# Tuning an antibody against a Reinekea Hpt domain

The starting design is an antibody Fv that sits against a mostly helical stretch of its target, an Hpt domain protein from Reinekea. Nothing here has been tested at the bench: structures and binding effects alike are computed.

Target sequence: MSSARLDRQVLTELQSLLEDDFSDLIAIFIRDAQHRLEQLRAAITAQDLSTARMSAHSLKGSSGNMGCVEFNQLSDQLENYAKAGQLERCEALMPVLVQEAEWVFGELNGLLINP

Starting design: VH: QVQLQQPGTELVNPGASLKMSCKTSGYTLTSDEIHWVKQTPGQGLEWIGAIILNSDTSSYSQKFKGKATLTTDTSSSTAYMQLSSLTSEDSAVYYCARARNKIMRYWGQGTSVTVSS VL: QIVLTQSPSSLAVSVGEKVTLSCKSSQSLLDSTNKRNKLAWYQQKSGRSPKLLLHWASTRESGVPDRFTGSGSGTDFTLTISSVKAEDLAVYYCQQYARNPLTFGGGTKLEIK

Modelled complex:
């Protein structure tokens, strides 16, 4: 297991604790993360760093709770760039964040196939 | 060494709420579970629920939904259980236990709750 | 939910005797993937918190004496104390962690004559 991108121990404990509800947790996380990524993309395009900061903050929280280490770190970086008014850095980081999110969604869905 | 610290005794009035703490020490594995267990002479040991220390994620026994609320404070490695609308049936010893994969290896010494009336 | 039935409810024995405590589960506790039974045994001395003795039905915790052994599979489990000592005076509980809600047996009180 690569600990650099996912904390599989957190995910194992969540699956153990939630049993059948684990699939609902994953579905809710992915849906909410997709919604927040869309809000974030729109905010950056509109140069709305306040909304970008808030959207990134929400992604940081939820990805952290799910043990998504790299997704969490990228969300934190984007939040900090938005706080600092660094729109160009937000724009540059956005495709990296989206790529990581898609990888995470694939990995989390993979856990549902073989519980 | 891993230790769980609980308040020893609580005397409370019927209808009140009580929030009790379970502070872990020694070292922190933030993915560990904190379980809560009620013990009475008539009902024995009853599982209330569990929460992961560094997460919003909890699971409850159906019997205790609406009675117990589990929270954590990750900065202090402390888990909390709040019991609402206390009655004499809530008088018991309440244990917290630290677990991994639901194996409760470390137990607090328990909080003895007496609901007067 | 899974009901655990322990027997006997109490017994009294002399130091040195072998005791056998039963725990029967209303559903199988066998994990189909790792072939281990999700059952734990606890010792609780008067005024103290429970102490974990065994998990996976038969795996002894660190520091637990060899005289404590667990056996059984599926629905029928046994805790055996091969030669009882005075310090073994306690209530013994089995507990399943195969499915939520986690449940405990009613306990067996072991007394020393």
């Amino acid at each position: 297991m690569s600990s650099a991108r996912l904390d599989r121990q957190v995910l194992t404990e969540l699956q153990s604790l939630l049993e059948d509800d684990f699939s609902d947790l994953i579905a809710i996380f992915i849906r909410d993360a997709q919604h927040r990524l869309e809000q974030l993309r729109a905010a950056i395009t509109a140069q709305d760093l306040s909304t970008a900061r808030m959207s990134a903050h929400s992604l940081k929280g939820s990805s952290g709770n799910m043990g998504c280490v790299e997704f969490n770190q990228l969300s934190d970086q984007l939040e900090n760039y938005a706080k600092a008014g660094q729109l160009e850095r937000c724009e540059a980081l956005m495709p990296v964040l989206v790529q990581e999110a898609e990888w995470v969604f694939g990995e989390l869905n993979g856990l549902l196939i073989n519980p | 060494q891993v230790q769980l610290q609980q308040p020893g005794t609580e005397l409370v009035n019927p209808g009140a709420s009580l929030k009790m703490s379970c502070k872990t020490s020694g070292y922190t594995l933030t993915s560990d579970e904190i379980h809560w267990v009620k013990q009475t002479p008539g009902q024995g040991l009853e599982w209330i629920g569990a929460i992961i220390l560094n997460s919003d994620t909890s699971s409850y026994s159906q019997k205790f939904k609406g009675k117990a609320t589990l929270t954590t404070d990750t900065s202090s490695s402390t888990a909390y259980m709040q019991l609402s609308s206390l009655t004499s049936e809530d008088s018991a010893v309440y244990y917290c236990a630290r677990a991994r994969n639901k194996i409760m290896r470390y137990w607090g010494q328990g909080t003895s709750v007496t609901v007067s009336s | 939910q899974i009901v655990l039935t322990q027997s006997p409810s109490s017994l009294a024995v002399s130091v040195g005797e072998k005791v056998t405590l039963s725990c029967k589960s209303s559903q199988s506790l066998l994990d189909s993937t790792n072939k281990r039974n999700k059952l734990a045994w606890y010792q609780q001395k008067s005024g103290r918190s429970p102490k974990l003795l065994l998990h996976w039905a038969s795996t002894r915790e660190s520091g637990v004496p060899d005289r404590f052994t667990g056996s059984g599979s599926g629905t029928d489990f046994t805790l055996t104390i091969s030669s009882v000592k005075a310090e073994d005076l306690a209530v013994y509980y089995c507990q399943q962690y195969a499915r939520n809600p986690l449940t405990f047996g009613g306990g067996t009180k072991l007394e020393i004559k």

Numbering runs sequentially along each chain. Antibody residues carry HC (heavy chain) or LC (light chain), and unlabelled residues are the target's.

In CDR-H1, HC S31 rests on Q9 and V10, and HC E33 lies against E13, another acid. CDR-H2 covers a row of leucines: HC I52 meets E13, L14 and L17, HC T57 meets L14 and L18, and HC S59 meets L17. In CDR-H3, the HC N101 backbone hydrogen-bonds to E13, while HC K102 bonds to the S16 backbone and forms a salt bridge with E19. From CDR-L3, LC N100 hydrogen-bonds to L17 and E19.

Each mutant is compared with the parent sequence, the best design up to that point.

## The two ends of the site

The first mutant, HC S31P/R100Y, reduces predicted binding. The antibody adopts a different pose, with HC P31 against N65 instead of Q9 and V10. HC R100 grazes Q9 and E13 in the parent, whereas the tyrosine only brushes V10. A stiffer loop or the lost positive charge could be responsible.

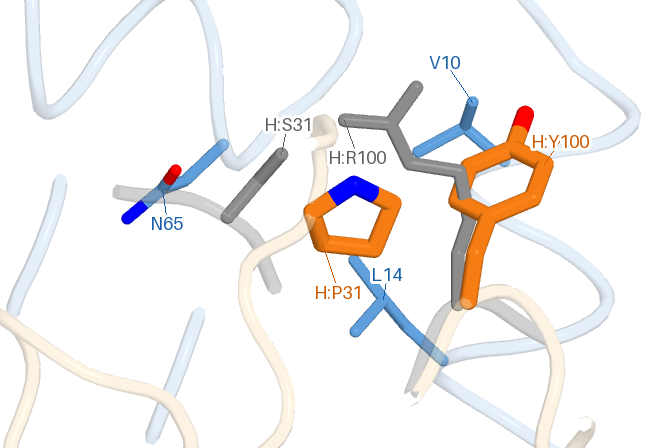
HC S31P/R100Y near V10, L14 and N65, with the old binder laid onto the new pose, old side chains in gray, new ones in orange and target residues in blue. These views use one predicted model apiece and draw its polar contacts as dashes; a bond that most other predictions lack is treated as absent in the text.

With LC N100R, predicted binding is essentially unchanged. The arginine keeps its backbone hydrogen bond to E19, bonds to the backbone of L18 instead of L17, and adds salt bridges with E19 and D21. HC S59 gains a bond to the L17 backbone, while HC S31 loses V10. Exposed salt bridges compete with water, which may be why they bring no clear gain here.

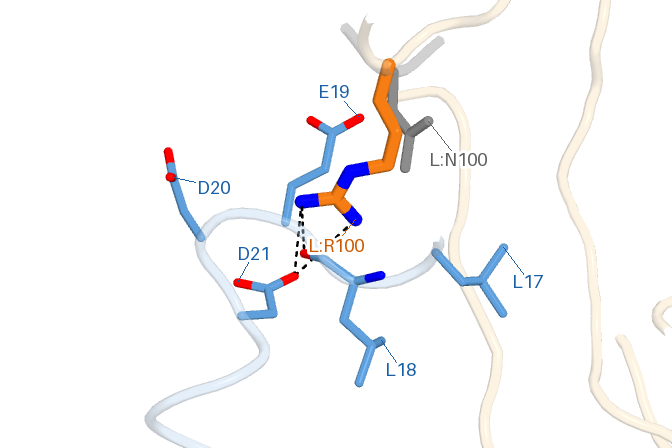
LC N100R with L17, L18, E19, D20 and D21.

## CDR-H2, CDR-H3 and the surface around L17

HC S59D sharply reduces predicted binding. The serine sits against L17, and with aspartate there the complex has no reliable pose. Pressing a charge against a leucine is probably costly, especially beside an already acidic surface.

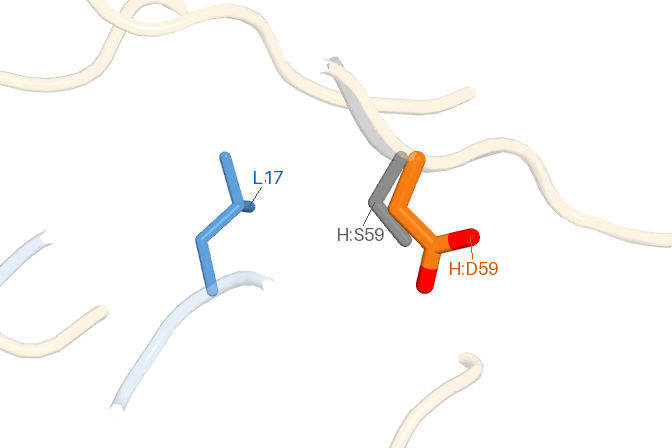
HC S59D beside L17, overlaid on the parent's pose.

Predicted binding is reduced for HC D56E/R100Q, and the antibody's placement becomes uncertain. The parent contacts are slight: HC D56 skims N65, and HC R100 skims Q9 and E13. Both mutants that remove this arginine lose ground, hinting that its charge suits E13, but each carries a second mutation.

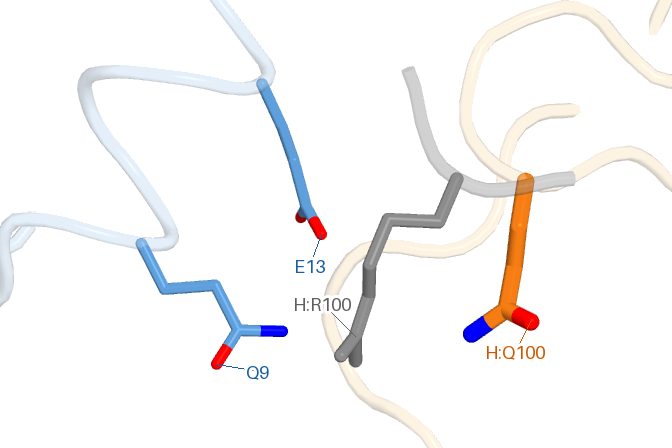
HC R100Q with Q9 and E13.

For HC A50Y/D56L, predicted binding is greatly reduced. HC A50 just reaches L17 and HC D56 just reaches N65 in the parent, and the mutant yields no trustworthy complex. Tyrosine may be too large for the space beside L17, though the leucine also removes a polar group near N65.

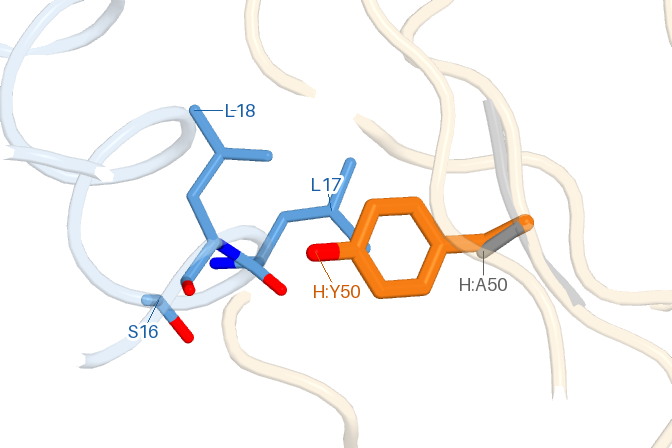
HC A50Y near S16, L17 and L18, shown on the parent's pose.

HC S59A/K102A also leaves predicted binding much reduced, with no dependable pose. Alanine cannot make the salt bridge to E19 or the hydrogen bond to the S16 backbone that HC K102 provides. That seems the larger loss, but trimming HC S59 beside L17 may matter too.

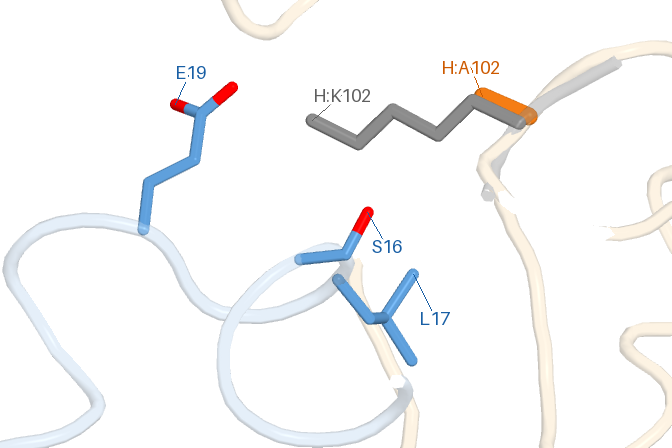
HC K102A with S16, L17 and E19, superimposed on the parent's pose.

Next is HC I52W/S59D, and predicted binding is strongly reduced. No convincing pose emerges. Tryptophan might crowd E13, L14 and L17, where the isoleucine fits, but HC S59D causes a large drop by itself, so this says little about the ring.

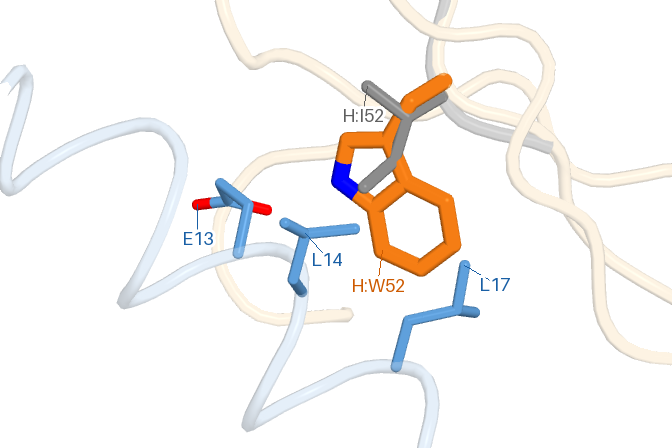
HC I52W among E13, L14 and L17, placed on the parent's pose.

## CDR-L3 and the E19 loop

LC A98Y/N100W brings a steep reduction in predicted binding. LC A98 lies at the fringe of E19, while LC N100 hydrogen-bonds to L17 and E19. With two aromatics in their place, the model cannot position the antibody reliably, perhaps because the rings crowd this polar loop.

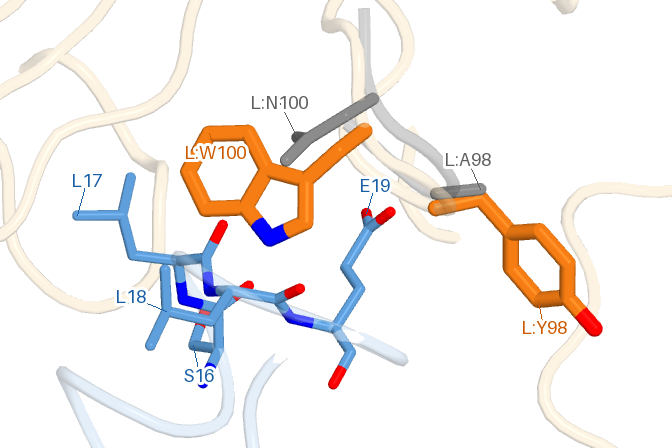
LC A98Y/N100W near S16, L17, L18 and E19, overlaid on the parent's pose.

Predicted binding is heavily reduced by LC N100D, again without a settled pose. Aspartate is about the size of asparagine, but it cannot donate a hydrogen bond to the L17 backbone, and it puts negative charge beside E19. Since arginine is tolerated, chemistry appears to matter more than length here.

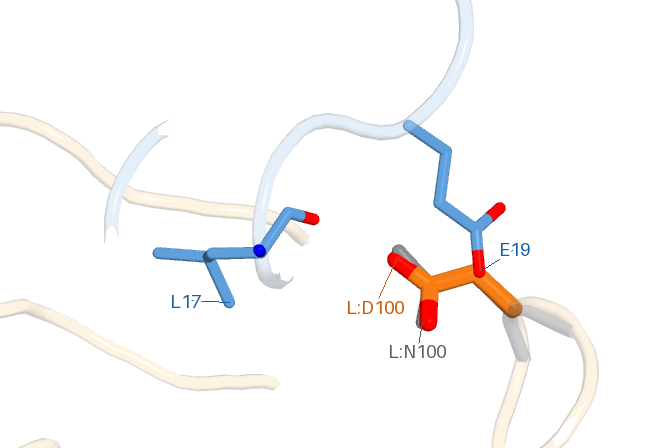
LC N100D with L17 and E19, shown on the parent's pose.

LC A98M leaves predicted binding about the same. Methionine, like alanine, hardly reaches E19, so the extra length seems to find little to grip. Elsewhere, HC S55 picks up a hydrogen bond to N65.

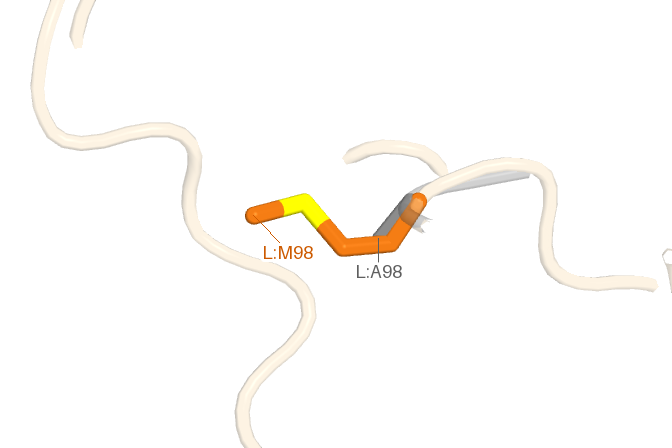
LC A98M, with no target residue near enough to be drawn.

## The heavy chain around E13

With HC I52V, predicted binding is reduced and the pose is in doubt. Valine is just one carbon smaller, but the isoleucine spans E13, L14 and L17, and shortening it probably loosens that packing.

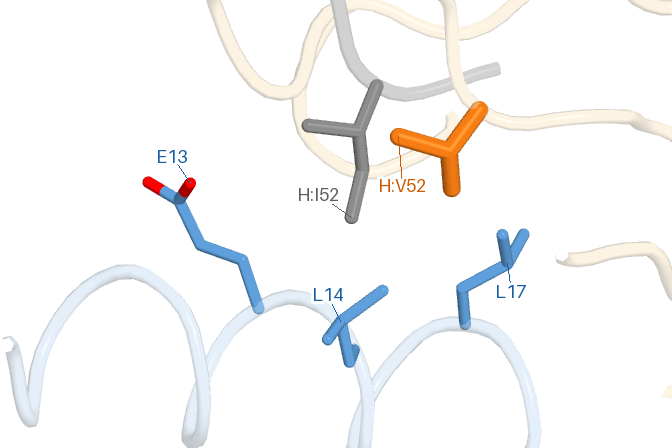
HC I52V with E13, L14 and L17.

HC E33Q greatly improves predicted binding. The glutamate holds a negative charge close to E13, whereas glutamine, similar in shape but neutral, hydrogen-bonds to both the side chain and backbone of E13. HC R100 now forms a salt bridge with E13 and a hydrogen bond to Q9, and HC A50 settles against L17. Replacing repulsion with hydrogen bonds likely lets the whole region close up. This mutant becomes the parent sequence.

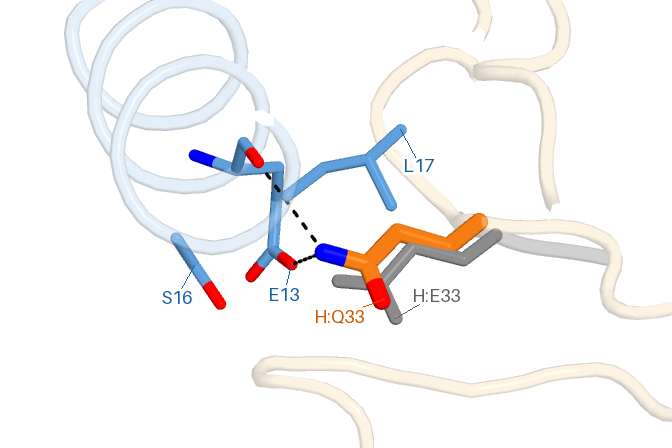
HC E33Q with E13, S16 and L17.

On this new parent, HC S31Q reduces predicted binding. The glutamine keeps the serine's contact with V10 but loses Q9. HC Q33 gains a hydrogen bond to S16, while HC R100 loses its salt bridge with E13. The longer side chain may fit poorly against this end of the helix.

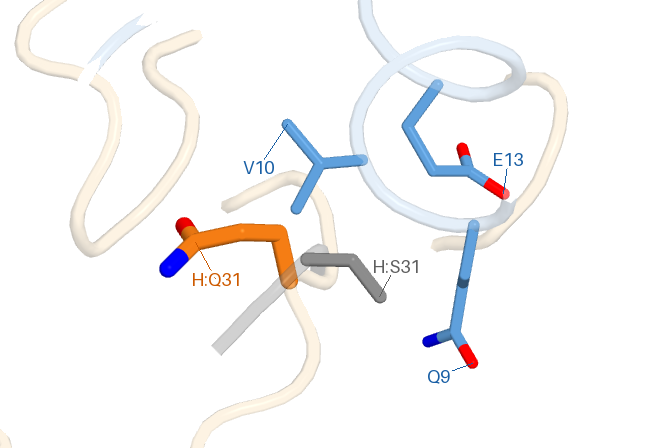
HC S31Q with Q9, V10 and E13.

## Around L18 and V10

Predicted binding holds roughly steady with HC I52L/T57V. Leucine covers the same three residues as isoleucine, and valine keeps L14 and L18 while also reaching L25. HC R100 no longer rests on Q9. These swaps preserve size, which may be why they are tolerated, and the parent stays as it is.

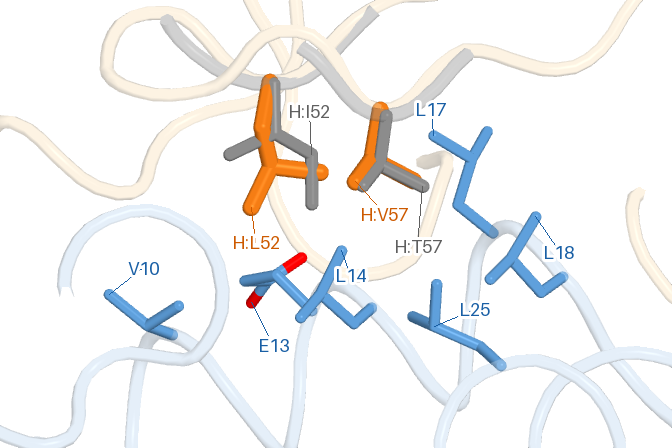
HC I52L/T57V with V10, E13, L14, L17, L18 and L25.

Combining HC S31G with LC N100R improves predicted binding. Glycine gives up the serine's packing on Q9 and V10, and only brushes V10 and E13. LC R100 hydrogen-bonds to the backbones of both L17 and L18, lies against L18 and E19, and forms salt bridges with E19 and D21. Meanwhile HC R100 loses its bonds to Q9 and E13, and HC K102 comes off L17.

Neither mutation can take the credit alone: LC N100R makes no clear difference on the starting design, and neither is tested singly on this parent. Both are kept.

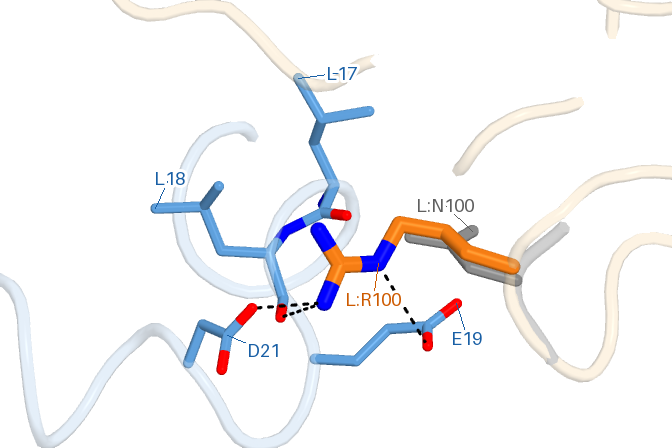
LC N100R with L17, L18, E19 and D21.

## What this target wants

The best design carries HC S31G/E33Q and LC N100R. Its predicted binding is greatly improved over the start, and its interface is modelled with confidence.

Final design: VH: QVQLQQPGTELVNPGASLKMSCKTSGYTLTGDQIHWVKQTPGQGLEWIGAIILNSDTSSYSQKFKGKATLTTDTSSSTAYMQLSSLTSEDSAVYYCARARNKIMRYWGQGTSVTVSS VL: QIVLTQSPSSLAVSVGEKVTLSCKSSQSLLDSTNKRNKLAWYQQKSGRSPKLLLHWASTRESGVPDRFTGSGSGTDFTLTISSVKAEDLAVYYCQQYARRPLTFGGGTKLEIK

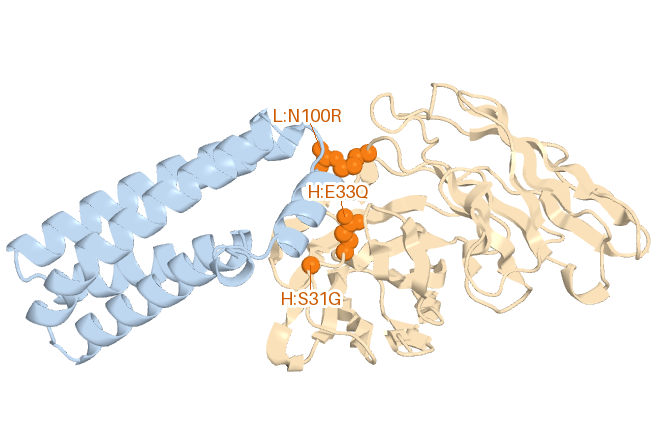
The final complex, with the target in pale blue, the binder in pale orange and side chains that differ from the start as orange spheres.

The predictions favor a neutral hydrogen-bonding partner for E13 above all. HC Q33 fills that role, also reaching S16, with support from HC N101.

Over L14, L17 and L18, they favor isoleucine or leucine at HC 52, flanked by small, uncharged residues at HC 50, 57 and 59. At the E19 loop, the preferred design uses long, basic side chains, HC K102 and LC R100, which pair with acids and bond to the target's backbone, though asparagine also serves at LC 100. More tentatively, HC 31 is best kept small and HC 100 kept as arginine.

The clearest things to avoid are acids at HC 33, HC 59 and LC 100, and a shorter side chain at HC 52. Every mutant that adds an aromatic ring also has reduced predicted binding, though always with a second mutation that could share the blame.